A tyrosine sits on a helix of the target, a DUF4357 domain-containing protein from Bacillota, offering a binder an aromatic ring to lean against and a hydroxyl for hydrogen bonding. The binder here is a nanobody, and its loops meet this tyrosine and the surface around it.

Target sequence, possibly one domain of the protein: MTVNAKCKRSSEGYIVLHGSVINSKTNEKTCSGVAKKARDRAKVDENNVLLEDVLFSSPSAASMFVTGASSNGYTAWKTADGKTLKDVETSEANEL

Starting nanobody: EVQLVESGGGLVQAGGSLRLSCVASGIDIEYQYMAWYRQPPGNERDWVATILYLRIKYADSVKGRFTVSRDNAKNTLYLQMNSLEPEDTATYYCWDEDMEIWGQGTLVTVSS

In silico complex, binder last:
Amino acid sequence: MTVNAKCKRSSEGYIVLHGSVINSKTNEKTCSGVAKKARDRAKVDENNVLLEDVLFSSPSAASMFVTGASSNGYTAWKTADGKTLKDVETSEANEL
Amino acid sequence: EVQLVESGGGLVQAGGSLRLSCVASGIDIEYQYMAWYRQPPGNERDWVATILYLRIKYADSVKGRFTVSRDNAKNTLYLQMNSLEPEDTATYYCWDEDMEIWGQGTLVTVSS
Repeated sequence: MTVNAKCKRSSEGYIVLHGSVINSKTNEKTCSGVAKKARDRAKVDENNVLLEDVLFSSPSAASMFVTGASSNGYTAWKTADGKTLKDVETSEANEL
Repeated sequence: EVQLVESGGGLVQAGGSLRLSCVASGIDIEYQYMAWYRQPPGNERDWVATILYLRIKYADSVKGRFTVSRDNAKNTLYLQMNSLEPEDTATYYCWDEDMEIWGQGTLVTVSS
């Protein structure tokens, strides 16, 4: 399933922005932990559009929240020009 | 099934060193939000360090003495503990914050 979701990186973590489309199906075998709990509490409209921002400590938890299944957030989240979060954060580590 | 198994604990004299291992199965730890915690005898569990991809943070009480590292090929998280003090005596736990899973722990005893 293709979902339309946006994630903002902040000093406090990774924020899935309201307006993101959350996959309605939870894979009970691969979705667990903080993402599963967040999905159970999520406030969405009738089209599964997220009504409030949700903060996560890691990009993989944020990605799993959106997809409902096991997800590698460092490859799933991409900038507008197609760079993965892994590329972005690796480049930042080398610059320091 | 996701499992975390710690090892490497033991008895060591003050000033000594130990390296703890946390071997993960059922999940690749490279991209997981992982942590080390410790529970001194009769006390609450205390945070020691976290690692998220390339970002590592340490509790002030261990900074400069403890080092976290990860071997992605072995799917193993390490805690190198140097200049050990009796106050470091505790059961050390590996924790996956994303999945909310603990290991069973490994006991470290530092004698004076």

Residues are numbered sequentially along each chain, without an antibody numbering scheme. All structures and outcomes here are computed from models of the interface, and none is measured.

The tyrosine is the target's Tyr74, approached by the nanobody's CDR1 and CDR2, while CDR3 reaches the target's Val34, Lys37 and Ser58. Each trial makes replacements in the nanobody and is compared with the reference, the best design so far.

Problem: What do Tyr31Ile, Leu52Ala and Asp98Glu do to the starting design?

Solution: Computed binding goes down. In CDR1, Tyr31 rests against the target's Asn72, Tyr74 and Lys86 and hydrogen bonds to that lysine, which isoleucine no longer reaches. In CDR2, alanine gives up Leu52's hold on the target's Ser58, Pro59 and Tyr74. Glu98 in CDR3 keeps the aspartate's hydrogen bonds. The nanobody's Tyr33 moves into contact with Leu52's former partners, apparently without making up the loss, and its Arg55 lets go of the target's Tyr14.

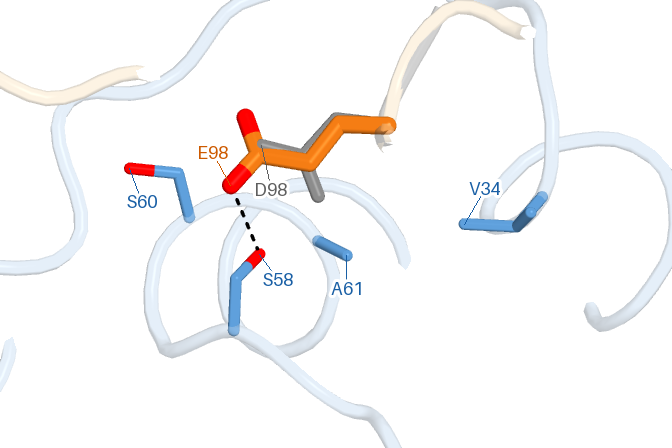
Asp98Glu, with the old side chain in gray, the new in orange, and the target's Val34, Ser58, Ser60 and Ala61 in blue. These views use one predicted model apiece and draw its polar contacts as dashes; the text goes by what most predictions agree on, which may be fewer bonds.

Problem: How does the design fare with Tyr33Asp, Leu54Arg and Asp98Gly?

Solution: It ranks far worse, and the model cannot place it reliably. In the reference, Tyr33 touches the target's Ser57 and Leu54 covers its Thr90 and Ala93. Asp98 hydrogen bonds to the target's Ser58 and pairs backbone to backbone with its Val34. Charging the uncharged positions or removing the aspartate side chain could each be responsible.

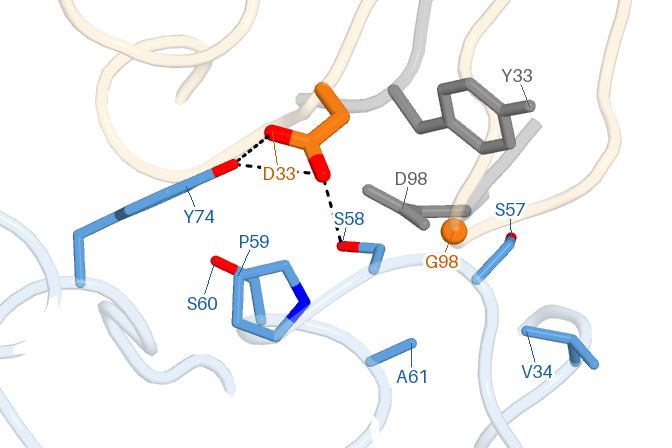
Asp98Gly and Tyr33Asp near the target's Val34, Ser57, Ser58 and Tyr74.

Problem: What follows from Tyr31Met and Glu100Ile?

Solution: The variant ranks worse. Methionine still touches the target's Tyr74 and Lys86 but loses Asn72 and the hydrogen bond. In CDR3, isoleucine lies against the target's Gly33, Val34 and Lys37 as glutamate did, without the salt bridge to Lys37. Either loss could contribute.

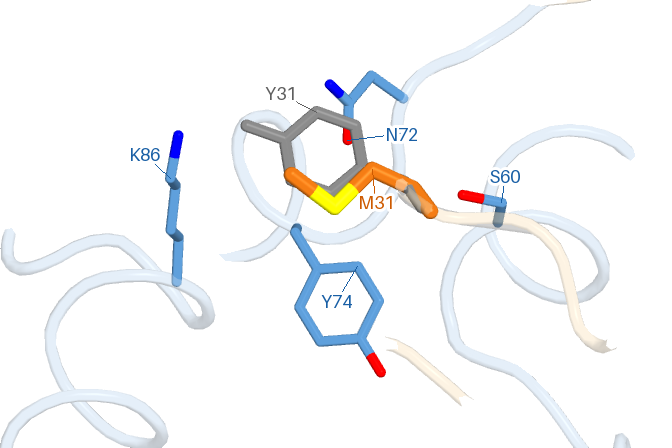
Tyr31Met beside the target's Asn72, Tyr74 and Lys86.

Problem: What about Tyr53Phe with Glu100Met?

Solution: Computed binding goes up, and this becomes the reference. In CDR2, phenylalanine gives up the tyrosine's hydrogen bond to the target's Thr90, keeps its ring against Tyr74 and Lys86, and adds contact with Glu89. Met100 preserves glutamate's packing but has no charge to pair with the target's Lys37. Neither polar interaction seems indispensable, though the gain cannot be assigned to one replacement.

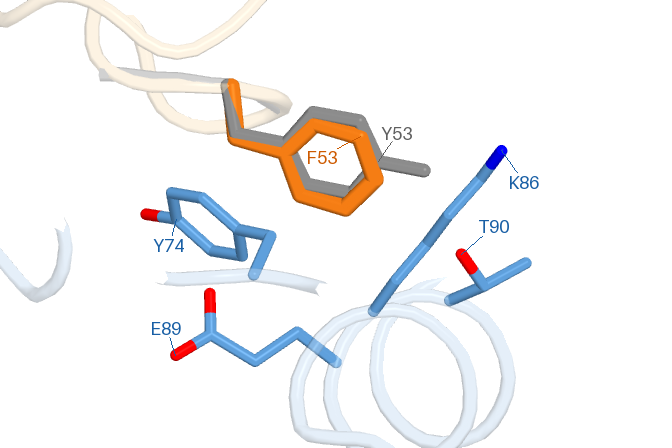
Tyr53Phe among the target's Tyr74, Lys86, Glu89 and Thr90.

Problem: How does CDR2 respond to Leu52Ile, Phe53Leu and Arg55Pro?

Solution: Computed binding drops sharply, with no dependable arrangement of the complex. Proline cannot supply Arg55's salt bridge to the target's Glu89 or its hydrogen bond to Tyr14, and it restricts the backbone. The other replacements reshape the side chains against the target's Tyr74, so several causes are plausible.

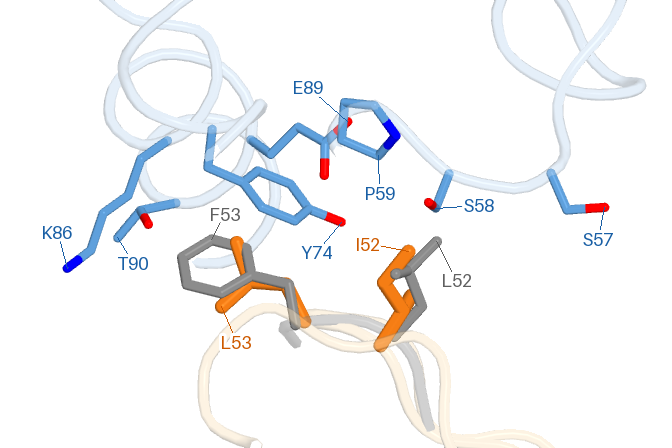
Leu52Ile and Phe53Leu near the target's Pro59, Tyr74, Lys86 and Glu89.

Problem: Where do Tyr31Arg and Asp98Glu leave the design?

Solution: It ranks far worse, and its position on the target is uncertain. Glu98 kept its hydrogen bonds in the first trial, which casts suspicion on the arginine. That would put a positive charge where tyrosine hydrogen bonds to the target's positive Lys86, although the trial does not isolate this effect.

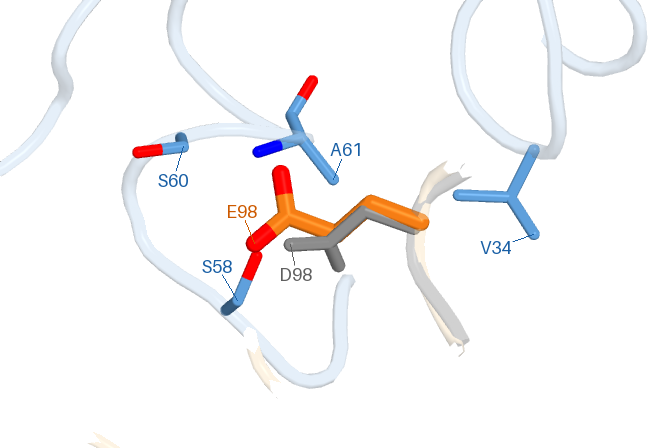
Asp98Glu, laid onto the earlier design's pose, near the target's Val34, Ser58 and Ala61.

Problem: What is the effect of Tyr31Val and Phe53Lys?

Solution: Computed binding goes far down, and no trustworthy pose emerges. The aromatic rings that meet the target's Tyr74 are gone. Valine is short and cannot hydrogen bond through its side chain, while the new lysine may be repelled by the target's Lys86.

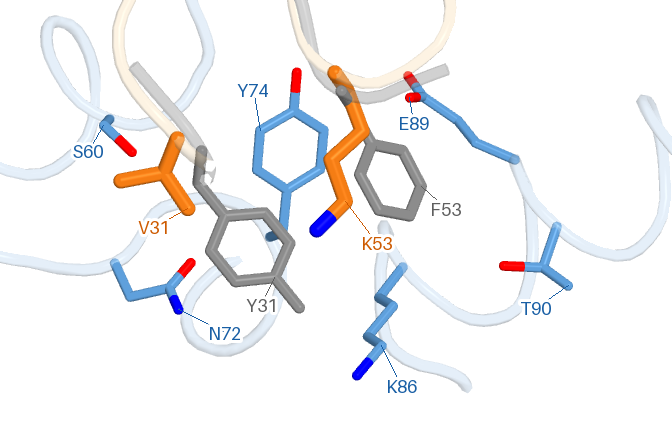
Tyr31Val and Phe53Lys around the target's Asn72, Tyr74 and Lys86.

Problem: What comes of Met34Leu, Glu97Tyr and Met100Asp?

Solution: The design ranks better, and all three replacements enter the reference. In CDR3, Glu97 only grazes the target's Val34, whereas tyrosine lies against Val34, Ser57 and Ser58 and hydrogen bonds to the backbone of Ser57. Asp100 trades methionine's packing for a salt bridge with the target's Lys37. The nanobody's position 34, in CDR1, makes no lasting contact before or after. The new CDR3 interactions are the likely source of the gain.

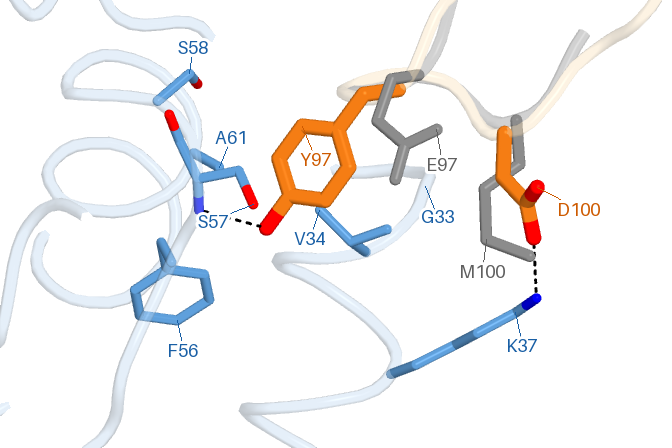
Glu97Tyr and Met100Asp with the target's Val34, Lys37, Ser57 and Ser58.

Problem: How do Tyr31Leu and Leu54Val compare with the reference?

Solution: They rank far worse. Leu31 retains the target's Tyr74 but loses Asn72 and the hydrogen bond to Lys86. The shorter Val54 reaches the target's Ala93 but no longer Thr90. Staying hydrophobic appears insufficient when the side chains cover less of the surface.

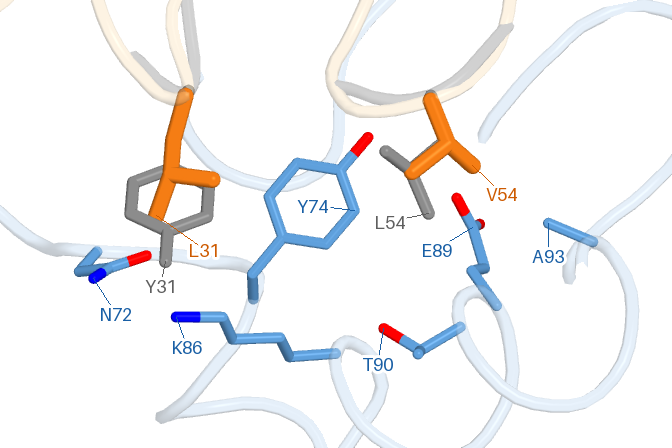
Tyr31Leu and Leu54Val near the target's Tyr74, Lys86, Thr90 and Ala93.

Problem: What happens with Ile29Leu and Ile56Thr?

Solution: Computed binding goes up, making this the new reference. Neither position 29 in CDR1 nor position 56 in CDR2 touches the target consistently, before or after, so the contacts do not explain the gain. An effect on loop shape is possible.

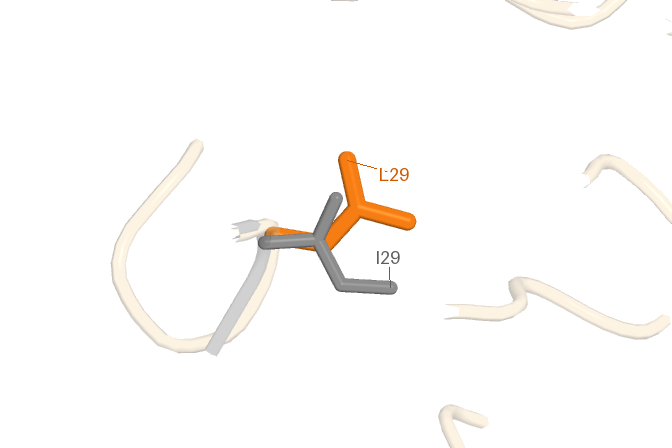
Ile29Leu, with no target residue close enough to be drawn.

Problem: What do Leu54Lys and Tyr97Glu bring?

Solution: They bring a large fall in computed binding. Lys54 still lies against the target's Thr90 and Ala93, but Glu97 only brushes its Val34 and Ser57, losing Ser58 and the hydrogen bond to Ser57's backbone. The nanobody's Asp98 also loses a hydrogen bond that it makes in the reference to the backbone of the target's Ala61. This suggests that Tyr97 helps seat its neighbour, though a charge at position 54 may carry its own cost.

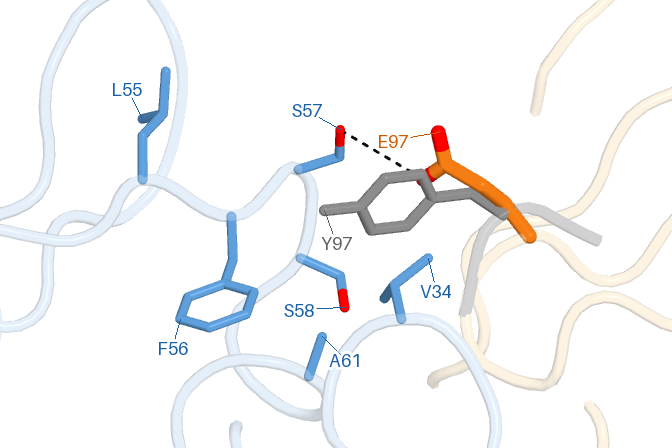
Tyr97Glu beside the target's Val34, Ser57, Ser58 and Ala61.

Problem: What if Tyr33Pro accompanies Leu54Lys and Tyr97Glu?

Solution: This too ranks far worse than the reference. Pro33 touches the target's Ser57 and Ser58, and Glu97 hydrogen bonds to Ser57 but has no contact with Val34. Meanwhile Lys54 loses the target's Thr90, Leu52 its Pro59, and Asp98 its Ala61. The additions near the serines apparently cannot offset losses spread across the site.

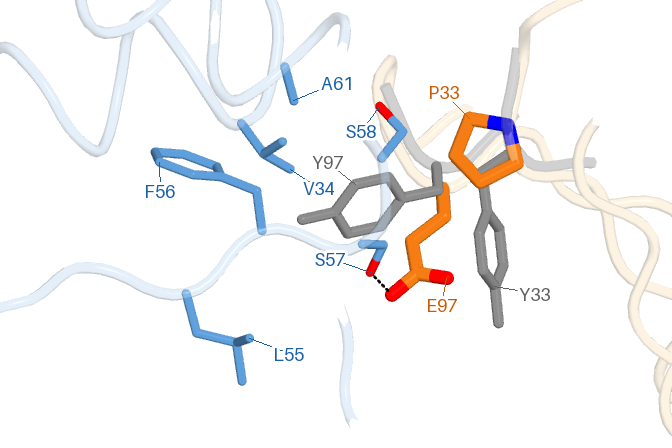
Tyr97Glu and Tyr33Pro near the target's Val34, Ser57 and Ser58.

Problem: How do Leu52Asp and Asp98Asn play out?

Solution: Computed binding goes down. Asp52 hydrogen bonds to the target's Tyr74 but gives up leucine's packing against Ser58, Pro59 and Tyr74. Asn98 holds on to the target's Val34 and Ser58 while losing the bond to Ala61's backbone. A charged carboxylate may suit that backbone better than a neutral amide does.

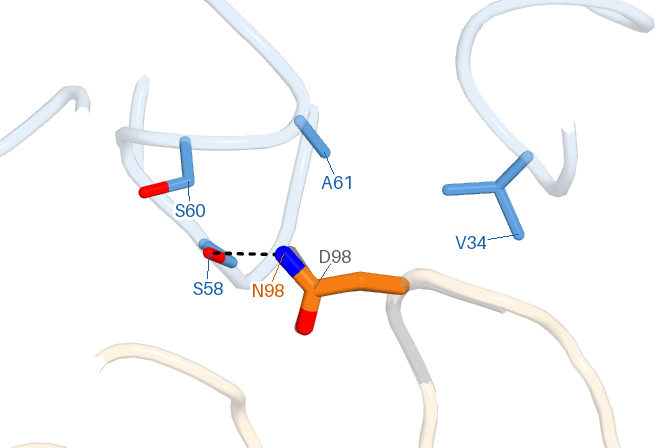
Asp98Asn among the target's Val34, Ser58, Ser60 and Ala61.

Problem: What do Tyr97Val and Asp98Thr mean for CDR3?

Solution: The variant ranks far worse, and the prediction settles on no reliable pose. Valine lacks the ring and hydroxyl that tyrosine presents to the target's Val34, Ser57 and Ser58. Threonine lacks aspartate's charge and reach. Adjacent branched side chains may also alter the loop's shape.

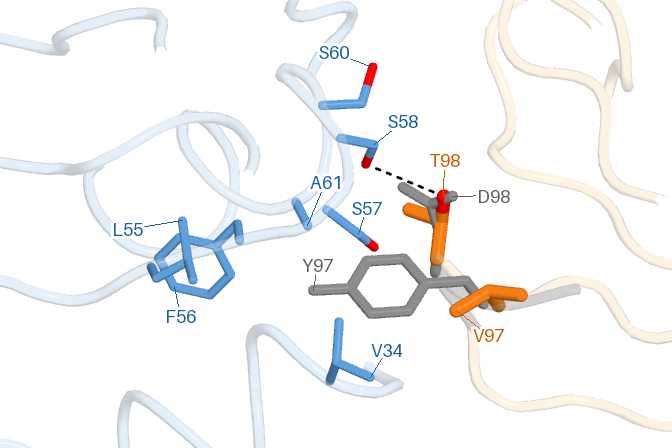
Asp98Thr and Tyr97Val near the target's Val34, Ser57, Ser58 and Ala61.

Problem: What results from Tyr31Ala, Leu54Tyr and Arg55Ser?

Solution: Computed binding falls steeply. Of the tyrosine's partners on the target, Ala31 keeps only Tyr74. Tyr54 touches the target's Glu89 and Thr90 but leaves Ala93. Ser55 escapes arginine's proximity to the target's like-charged Arg9, yet forfeits the salt bridge to Glu89 and the hydrogen bond to Tyr14. The lost interactions seem to outweigh any relief from repulsion.

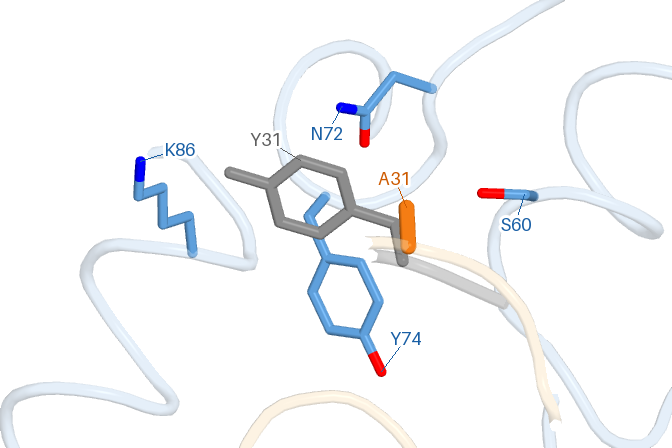
Tyr31Ala beside the target's Asn72, Tyr74 and Lys86.

Problem: How does the nanobody take Tyr33Trp and Asp98Ser?

Solution: It ranks far worse and cannot be positioned with confidence. Tryptophan may crowd the space by the target's Ser57, and serine may be too short to reproduce aspartate's hydrogen bonds to the target's Ser58 and Ala61. Without a dependable structure, these remain guesses.

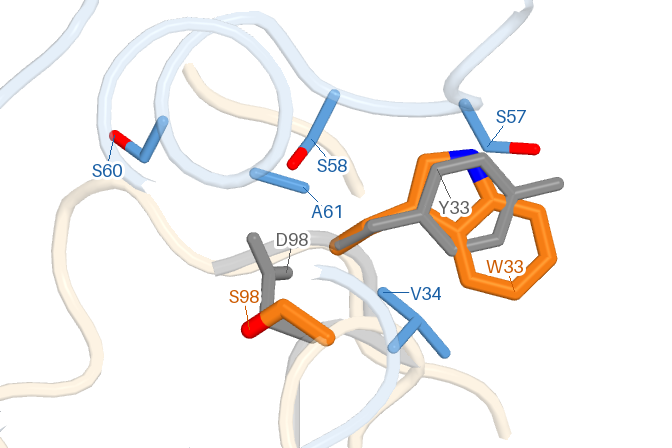
Asp98Ser and Tyr33Trp near the target's Val34, Ser57, Ser58 and Ala61.

The best design overall comes from the tenth trial. It ranks far better than the start, has a confidently predicted interface, and carries Ile29Leu, Met34Leu, Tyr53Phe, Ile56Thr, Glu97Tyr and Glu100Asp, the last by way of methionine.

Final nanobody: EVQLVESGGGLVQAGGSLRLSCVASGIDLEYQYLAWYRQPPGNERDWVATILFLRTKYADSVKGRFTVSRDNAKNTLYLQMNSLEPEDTATYYCWDYDMDIWGQGTLVTVSS

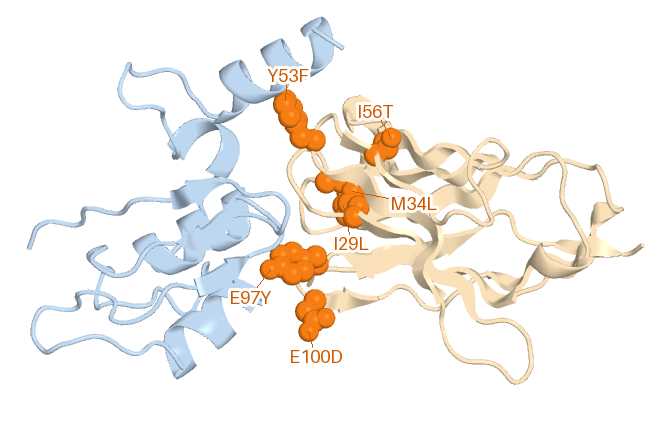
The whole final complex, with the target in pale blue, the nanobody in pale orange, and side chains that differ from the start as orange spheres.

Because every trial combines replacements, the preferences at single positions are inferences. Around the target's Tyr74, the predictions favor aromatic and hydrophobic side chains: Tyr31, which also hydrogen bonds to the target's Lys86, together with Leu52 and Phe53. Further along CDR2, they favor Leu54 across the target's Thr90 and Ala93, and a long, positive Arg55 reaching its Glu89 and Tyr14.

At the target's Val34, Ser57 and Ser58, they favor the ring and hydroxyl of Tyr97 beside the short, acidic Asp98, with Tyr33 also against Ser57. Position 100 looks more tolerant, since both methionine and aspartate appear in improved designs, the latter pairing with the target's Lys37.

The predictions argue against shrinking the side chains around the target's Tyr74, putting charge at the nanobody's positions 31 and 52 to 54, or giving up Arg55 or Tyr97. Every variant that replaces Tyr31 or Asp98 ranks worse, even with substitutes as similar to aspartate as glutamate and asparagine.